Engineer: A tyrosine on a helix lined with basic side chains marks this site on our target, autophagy-related protein 8.

The target is: MRSAFKNEHSFEKRKAEAERIRQKYPDRIPVICEKADRTDIPTIDKKKYLVPSDLTVGQFVYVIRKRIKLAPEKAIFIFVDEVLPATAALMSAIYEEHKDEDGFLYVSYSGENTFGQL

The starting minibinder, our first template, is: MKKEFKEVIEILKEYYEKLENGEDVPTSDVKKLFEKLNKKYKKRGGKAAENIYAVLRLLESDLYWEMSEEDKKEELMDIIEIGIDFLKMLL

Co-folded model of the target and the binder:
Amino acid sequence: MRSAFKNEHSFEKRKAEAERIRQKYPDRIPVICEKADRTDIPTIDKKKYLVPSDLTVGQFVYVIRKRIKLAPEKAIFIFVDEVLPATAALMSAIYEEHKDEDGFLYVSYSGENTFGQL
Amino acid sequence: MKKEFKEVIEILKEYYEKLENGEDVPTSDVKKLFEKLNKKYKKRGGKAAENIYAVLRLLESDLYWEMSEEDKKEELMDIIEIGIDFLKMLL
Repeated sequence: MRSAFKNEHSFEKRKAEAERIRQKYPDRIPVICEKADRTDIPTIDKKKYLVPSDLTVGQFVYVIRKRIKLAPEKAIFIFVDEVLPATAALMSAIYEEHKDEDGFLYVSYSGENTFGQL
Repeated sequence: MKKEFKEVIEILKEYYEKLENGEDVPTSDVKKLFEKLNKKYKKRGGKAAENIYAVLRLLESDLYWEMSEEDKKEELMDIIEIGIDFLKMLL
């Protein structure tokens, strides 16, 4: 449930990094992408993303698919605040609504369409 | 118009094979393909315009921060695969 990134890094360090990234790349969304608990989908090897603000959620899902090398027939679902965002939504809109107090957007992925349920 | 997408897909496959074999493919070569498509399809809108523009946005800057040279090569290969998939959706 709690992000591994939050467990590994203090709030002050995370906030400083997000602020630095937002200042350097104002047209990008700093995203932390982690696997939802207890799912068989492969674990992602890179969790820190600079996502174009005008990418849709659905387009970002393809980035995640390629990073985890998910077979084309396998499903993947993206969650923000335990909710499936609309695939047509812009990442910038998701960021403004759901960004953490530290300035990162936290995204979970799962092979199942229900967050936290196994 | 499907012929044009198929031709770009074949070029992208050649670039991917070069990268797999340890040859250099400049990101700018991949950008040129999609910039040409974007000029043609931007005003049409729709799925073609959306898919082509998304690939360009992925190519314009690092997708991850703190990237090694190997990370940049892997990123370019991922984006080429996304580009192929996005063009195939238009066929």

Analyst: All structures and binding effects here come from computed models of the complex, not from measurements.

Engineer: The binder's loop residue Leu63 touches target Tyr49 and Val63 and hydrogen-bonds to Leu50, backbone to backbone. Does L63Y bind more poorly, as my colleague thinks?

Analyst: Yes, predicted binding is poorer. The tyrosine holds no lasting contact, even through its backbone, so its ring is probably too bulky here.

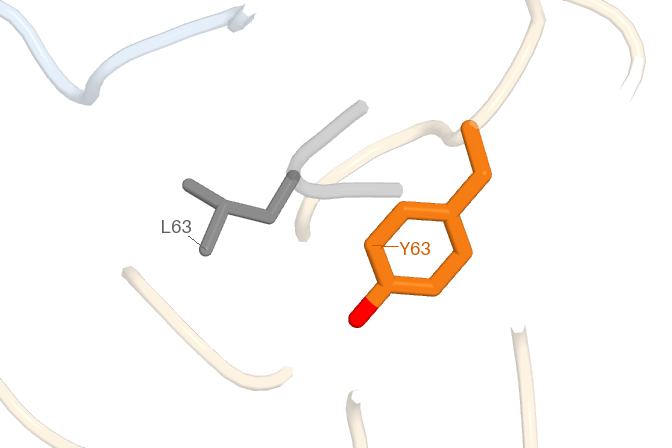
L63Y, with the old binder overlaid on the new pose, shows the old side chain gray and the new orange; target residues, elsewhere blue, are too distant to draw. Only one of the repeated predictions is pictured each time, with dashes for its possible hydrogen bonds; the description keeps to bonds found in a majority of the models.

Engineer: Leu58, on binder helix 3, rests against target Pro52 and Val63. Is L58V a downgrade?

Analyst: Yes, a predicted downgrade. Valine touches target Leu55 instead, apparently lacking the reach for leucine's partners.

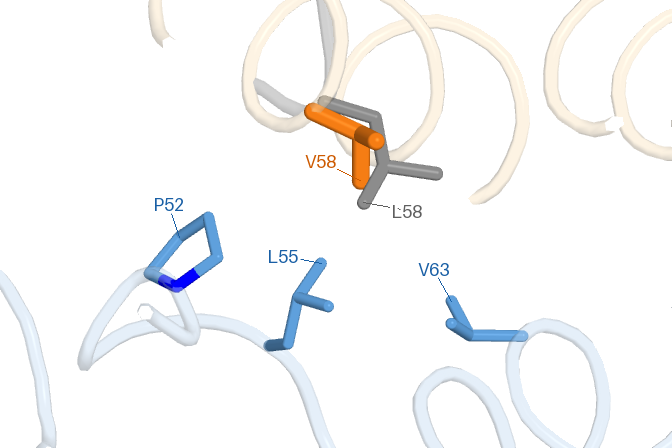
L58V with target Pro52, Leu55 and Val63.

Engineer: The binder's loop residue Trp65 hydrogen-bonds to target Glu17 and nestles among residues including Ile21, Leu50 and Phe104. Does W65E bind less well?

Analyst: No, it is predicted to bind better and becomes the template. Glutamate forms a salt bridge with target Arg20 and a hydrogen bond with Tyr25. These may outweigh the lost packing, the nearby negative Glu17 and salt bridges lost elsewhere.

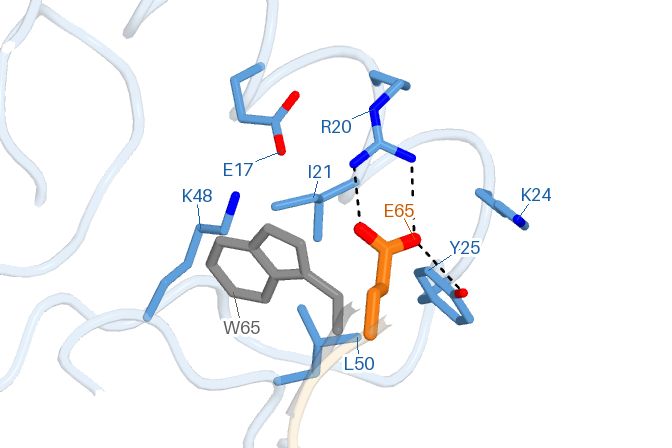
W65E with target Glu17, Arg20, Ile21 and Tyr25.

Engineer: Binder Leu58 meets target Pro52 and Val63, while the binder's loop residue Asp62 only grazes Arg28 and Leu50. Is L58Y/D62T tolerated?

Analyst: No, predicted affinity falls sharply. Tyrosine keeps leucine's partners and adds target Leu55, threonine has no stable contact, and binder Leu63 loses its backbone bond. The loop may be displaced, but either change could be responsible.

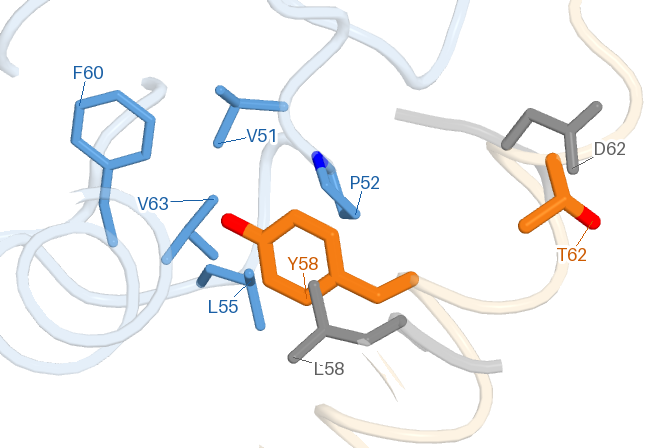
L58Y/D62T with target Pro52, Leu55 and Val63.

Engineer: On binder helix 4, Asp85 pairs with target Lys66, and Phe86 lies against Gln59 and Tyr62. Which way does D85W/F86S push binding?

Analyst: Steeply downward, in the prediction. Tryptophan reaches target Tyr62, but serine holds on to nothing. Losing the phenylalanine ring is a plausible cause, though this mutant cannot separate the changes.

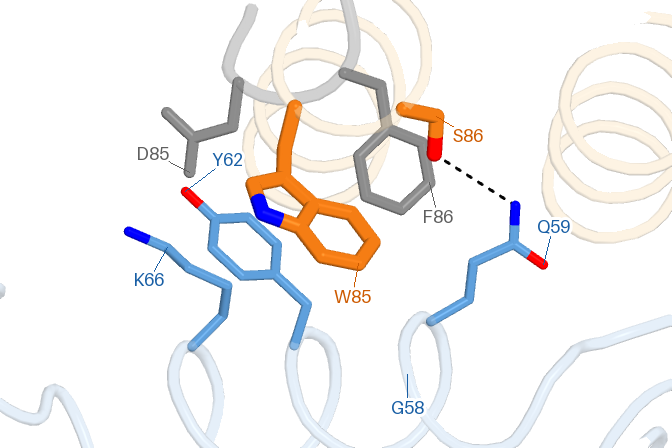
D85W/F86S with target Gln59, Tyr62 and Lys66.

Engineer: Asp78, on binder helix 4, touches target Lys66 and forms a salt bridge with Arg67. My colleague expects D78Q to weaken binding. Does it?

Analyst: No, predicted binding is comparable, and the template stays. Glutamine lies against both residues without the salt bridge, suggesting that this charge is dispensable.

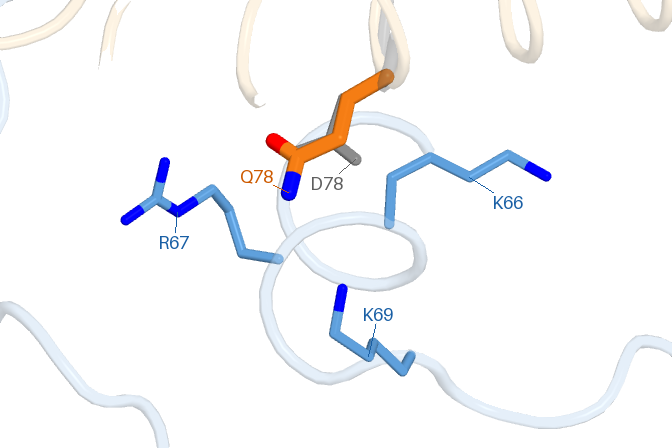
D78Q with target Lys66, Arg67 and Lys69.

Engineer: Glu75, also on binder helix 4, has no regular target contact. Should E75Q count as a downgrade?

Analyst: No, it is a predicted upgrade and the new template. Glutamine has no regular contact either. Binder Glu50 gains a backbone hydrogen bond to target Gln59, and binder Glu74 pairs with Lys69, but nothing local explains the gain.

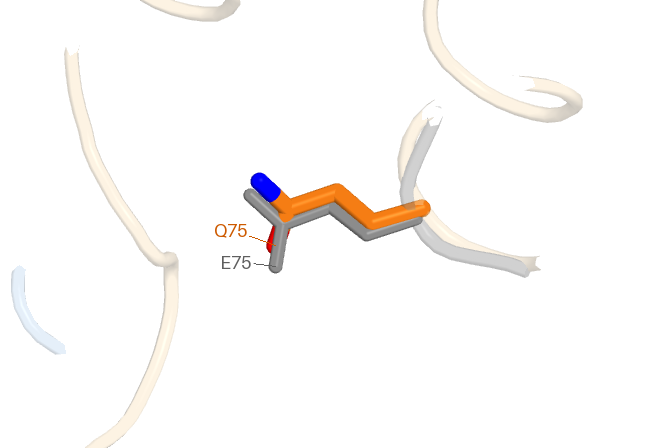
E75Q, with no target residue near enough to draw.

Engineer: Binder Phe86 leans on target Gln59 and Tyr62. Does F86W bind less well?

Analyst: No, just as well in the model, so the template keeps phenylalanine. Tryptophan has the same partners, and either aromatic ring seems to serve.

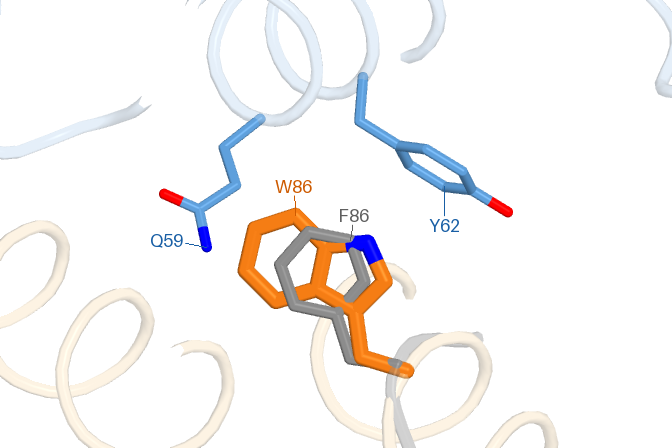
F86W with target Gln59 and Tyr62.

Engineer: Ile82, on binder helix 4, sits against target Tyr62, Val63 and Lys66. Is I82W tolerated without loss?

Analyst: No, predicted affinity drops. Tryptophan meets target Gln59 and Tyr62 but leaves Val63 and Lys66. Binder Phe86 loses Gln59 and binder Met89 loses Tyr62, suggesting that the large ring crowds its neighbours.

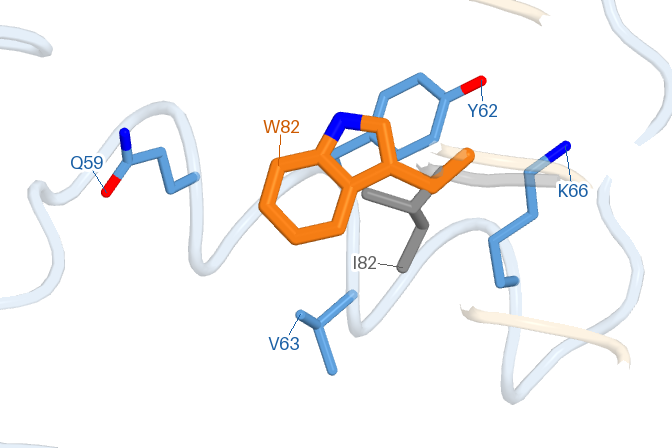
I82W with target Gln59, Tyr62, Val63 and Lys66.

Engineer: Glu81, on the same binder helix, touches target Lys66. In which direction does E81D move binding?

Analyst: Predicted binding stays put, as does the template. Aspartate adds a salt bridge to that lysine, perhaps offset by binder Leu63 slipping off target Val63.

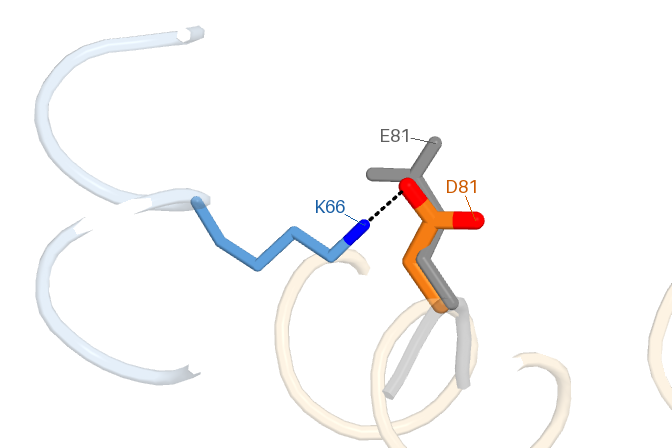
E81D with target Lys66.

Engineer: Binder Glu65 engages target Arg20 and Tyr25. Is it true, as my colleague suspects, that the reversal E65W binds more poorly?

Analyst: Yes, the prediction agrees. Tryptophan returns to target Ile21, Leu50 and Phe104 and hydrogen-bonds to Glu17, but binder Glu50, Leu63 and Glu74 lose contacts. Accommodating the ring may shift the rest of the binder.

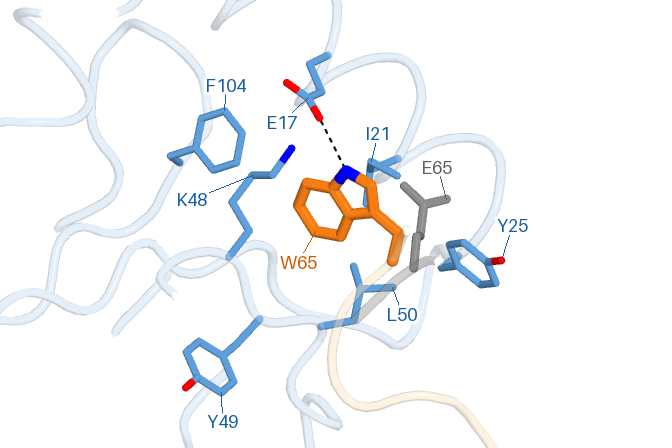
E65W with target Glu17, Ile21, Leu50 and Phe104.

Engineer: Ala54, on binder helix 3, touches target Gln59. Is A54Y a step down?

Analyst: Yes, a large predicted one. Tyrosine reaches target Leu55 as well as Gln59, but binder Glu50 loses its hydrogen bond and binder Arg57 leaves target Pro52. The bulk probably wedges the helix away.

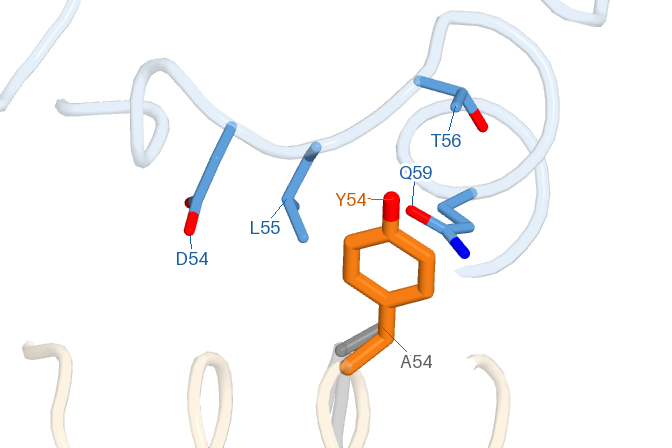
A54Y with target Asp54, Leu55, Thr56 and Gln59.

Engineer: Glu74, on binder helix 4, forms a salt bridge with target Lys69. Does E74Y bind less well than the template?

Analyst: No, about equally in the model, and it is not carried forward. Tyrosine finds no steady partner, and binder Asp78 loses its bridge to target Arg67, so these charge pairs seem to contribute little.

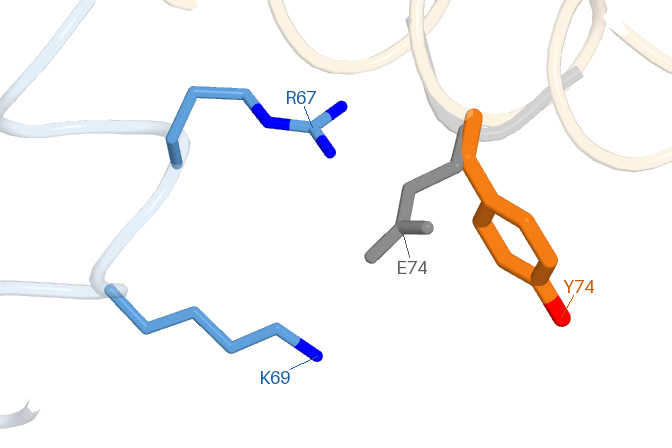
E74Y with target Arg67 and Lys69.

Engineer: The binder's loop residue Ser61 rests against target Arg28. Does S61E preserve affinity?

Analyst: No, computed affinity falls, although glutamate pairs with that arginine and touches target Tyr25. Binder Glu50, Leu63 and Glu74 lose contacts, so the longer side chain may disturb the wider fit.

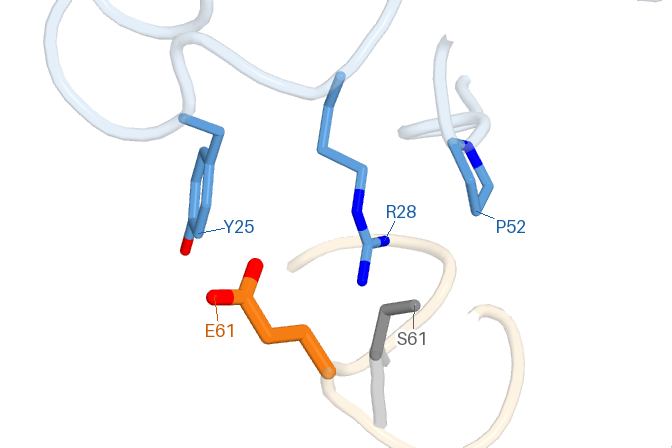
S61E with target Tyr25, Arg28 and Pro52.

Engineer: Tyr53, on binder helix 3, hydrogen-bonds to target Asp54, while binder Asp85 touches target Tyr62 and pairs with Lys66. Where does Y53R/D85I take binding?

Analyst: Upward, by prediction, and this mutant becomes the template. Arginine forms a salt bridge with target Asp54 and hydrogen-bonds to its backbone. Isoleucine lies against target Tyr62, while binder Glu81 takes over the Lys66 bridge. Both charge matching and nonpolar packing could help, and neither change can be credited alone.

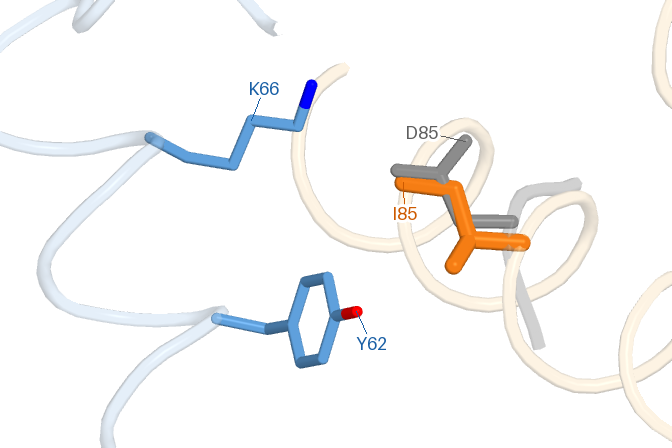
D85I with target Tyr62 and Lys66.

Engineer: Binder Glu65 now pairs with target Lys24 as well as Arg20, and still bonds to Tyr25. My colleague thinks E65W weakens this template. Is that so?

Analyst: Yes, modelled binding is weaker. Tryptophan regains its nonpolar partners, but the glutamate's interactions go, and binder Glu50 and Glu74 again lose contacts. The polar arrangement appears to suit this binder better.

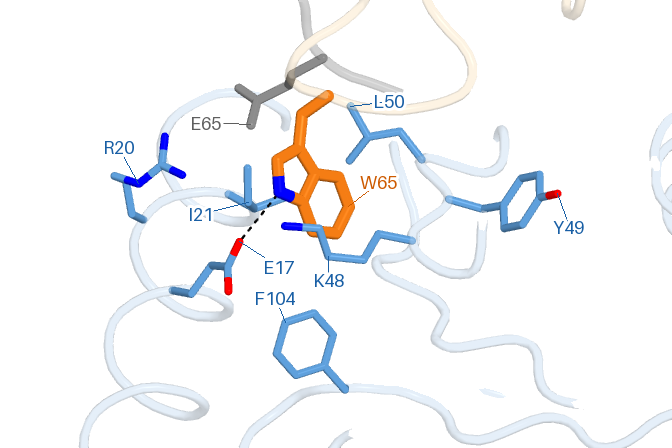
E65W with target Glu17, Arg20, Ile21, Leu50 and Phe104.

Engineer: Binder Asp62 now makes a backbone hydrogen bond with target Arg28. Is D62K a downgrade?

Analyst: Yes, a severe one in the prediction. Lysine merely brushes target Tyr25 and Leu50, while binder Glu50, Arg53 and Leu63 lose contacts. A positive charge near target Arg28 may push the loop away.

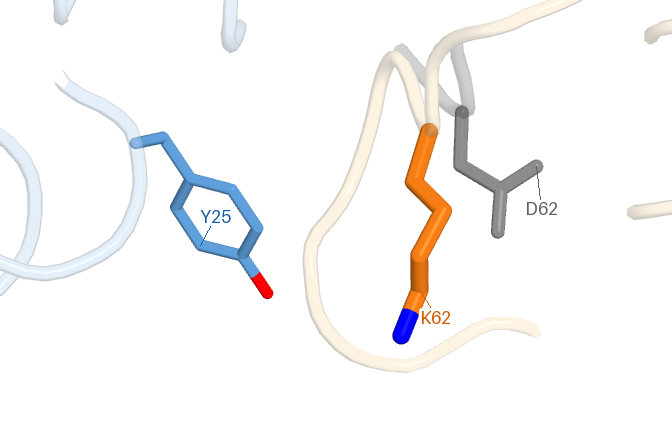
D62K with target Tyr25.

Engineer: Binder Ala54 still touches target Gln59. Does A54Y bind less well on this template?

Analyst: Yes, it is predicted to bind far less well. The mutant cannot be placed reliably on the target, so its contacts offer no explanation, though crowding would fit the earlier result.

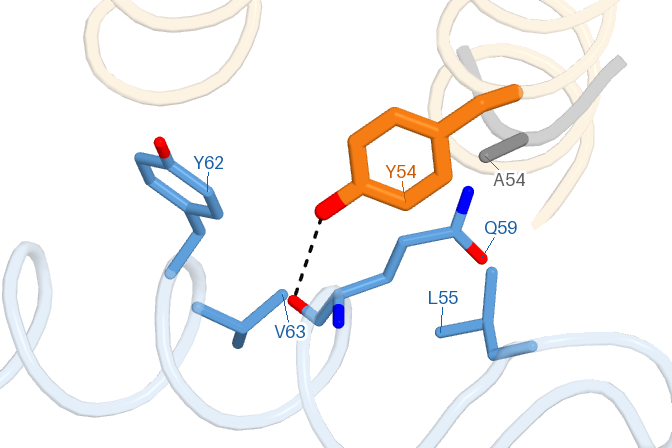
A54Y with target Leu55, Gln59, Tyr62 and Val63.

Engineer: Which design comes out best overall?

Analyst: The one carrying Y53R/W65E/E75Q/D85I. It is predicted to bind far better than the start, with a confidently modelled interface.

Its sequence is: MKKEFKEVIEILKEYYEKLENGEDVPTSDVKKLFEKLNKKYKKRGGKAAENIRAVLRLLESDLYEEMSEEDKKEQLMDIIEIGIIFLKMLL

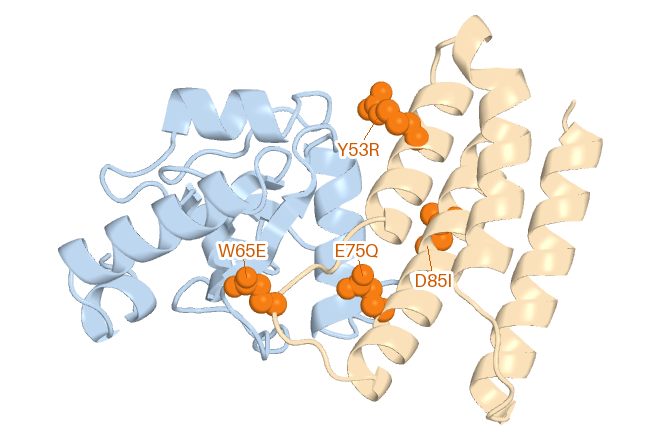
The whole final complex, with the target pale blue, the binder pale orange and the side chains that differ from the start as orange spheres.

Engineer: What does this target want from a binder?

Analyst: The predictions favor a closely fitted nonpolar centre. Binder Leu58, Leu63 and Ile82 gather around target Val63, with Leu63 also bonded to the backbone of target Leu50. Binder Ile85, Met89 and an aromatic ring at 86 cover target Tyr62.

Around that centre, they favor complementary charges: binder Arg53 and Arg57 at target Asp54, binder Glu65 at target Arg20 and Lys24, and binder Asp62 near target Arg28. Neutral glutamine is preferred to glutamate at binder position 75, while 74, 78 and 81 accept the changes tried.

They argue against large rings at binder positions 54, 63, 65 and 82, a shorter side chain at 58, glutamate at 61 and lysine at 62. A new local contact is expected to help only if the rest of the interface stays seated.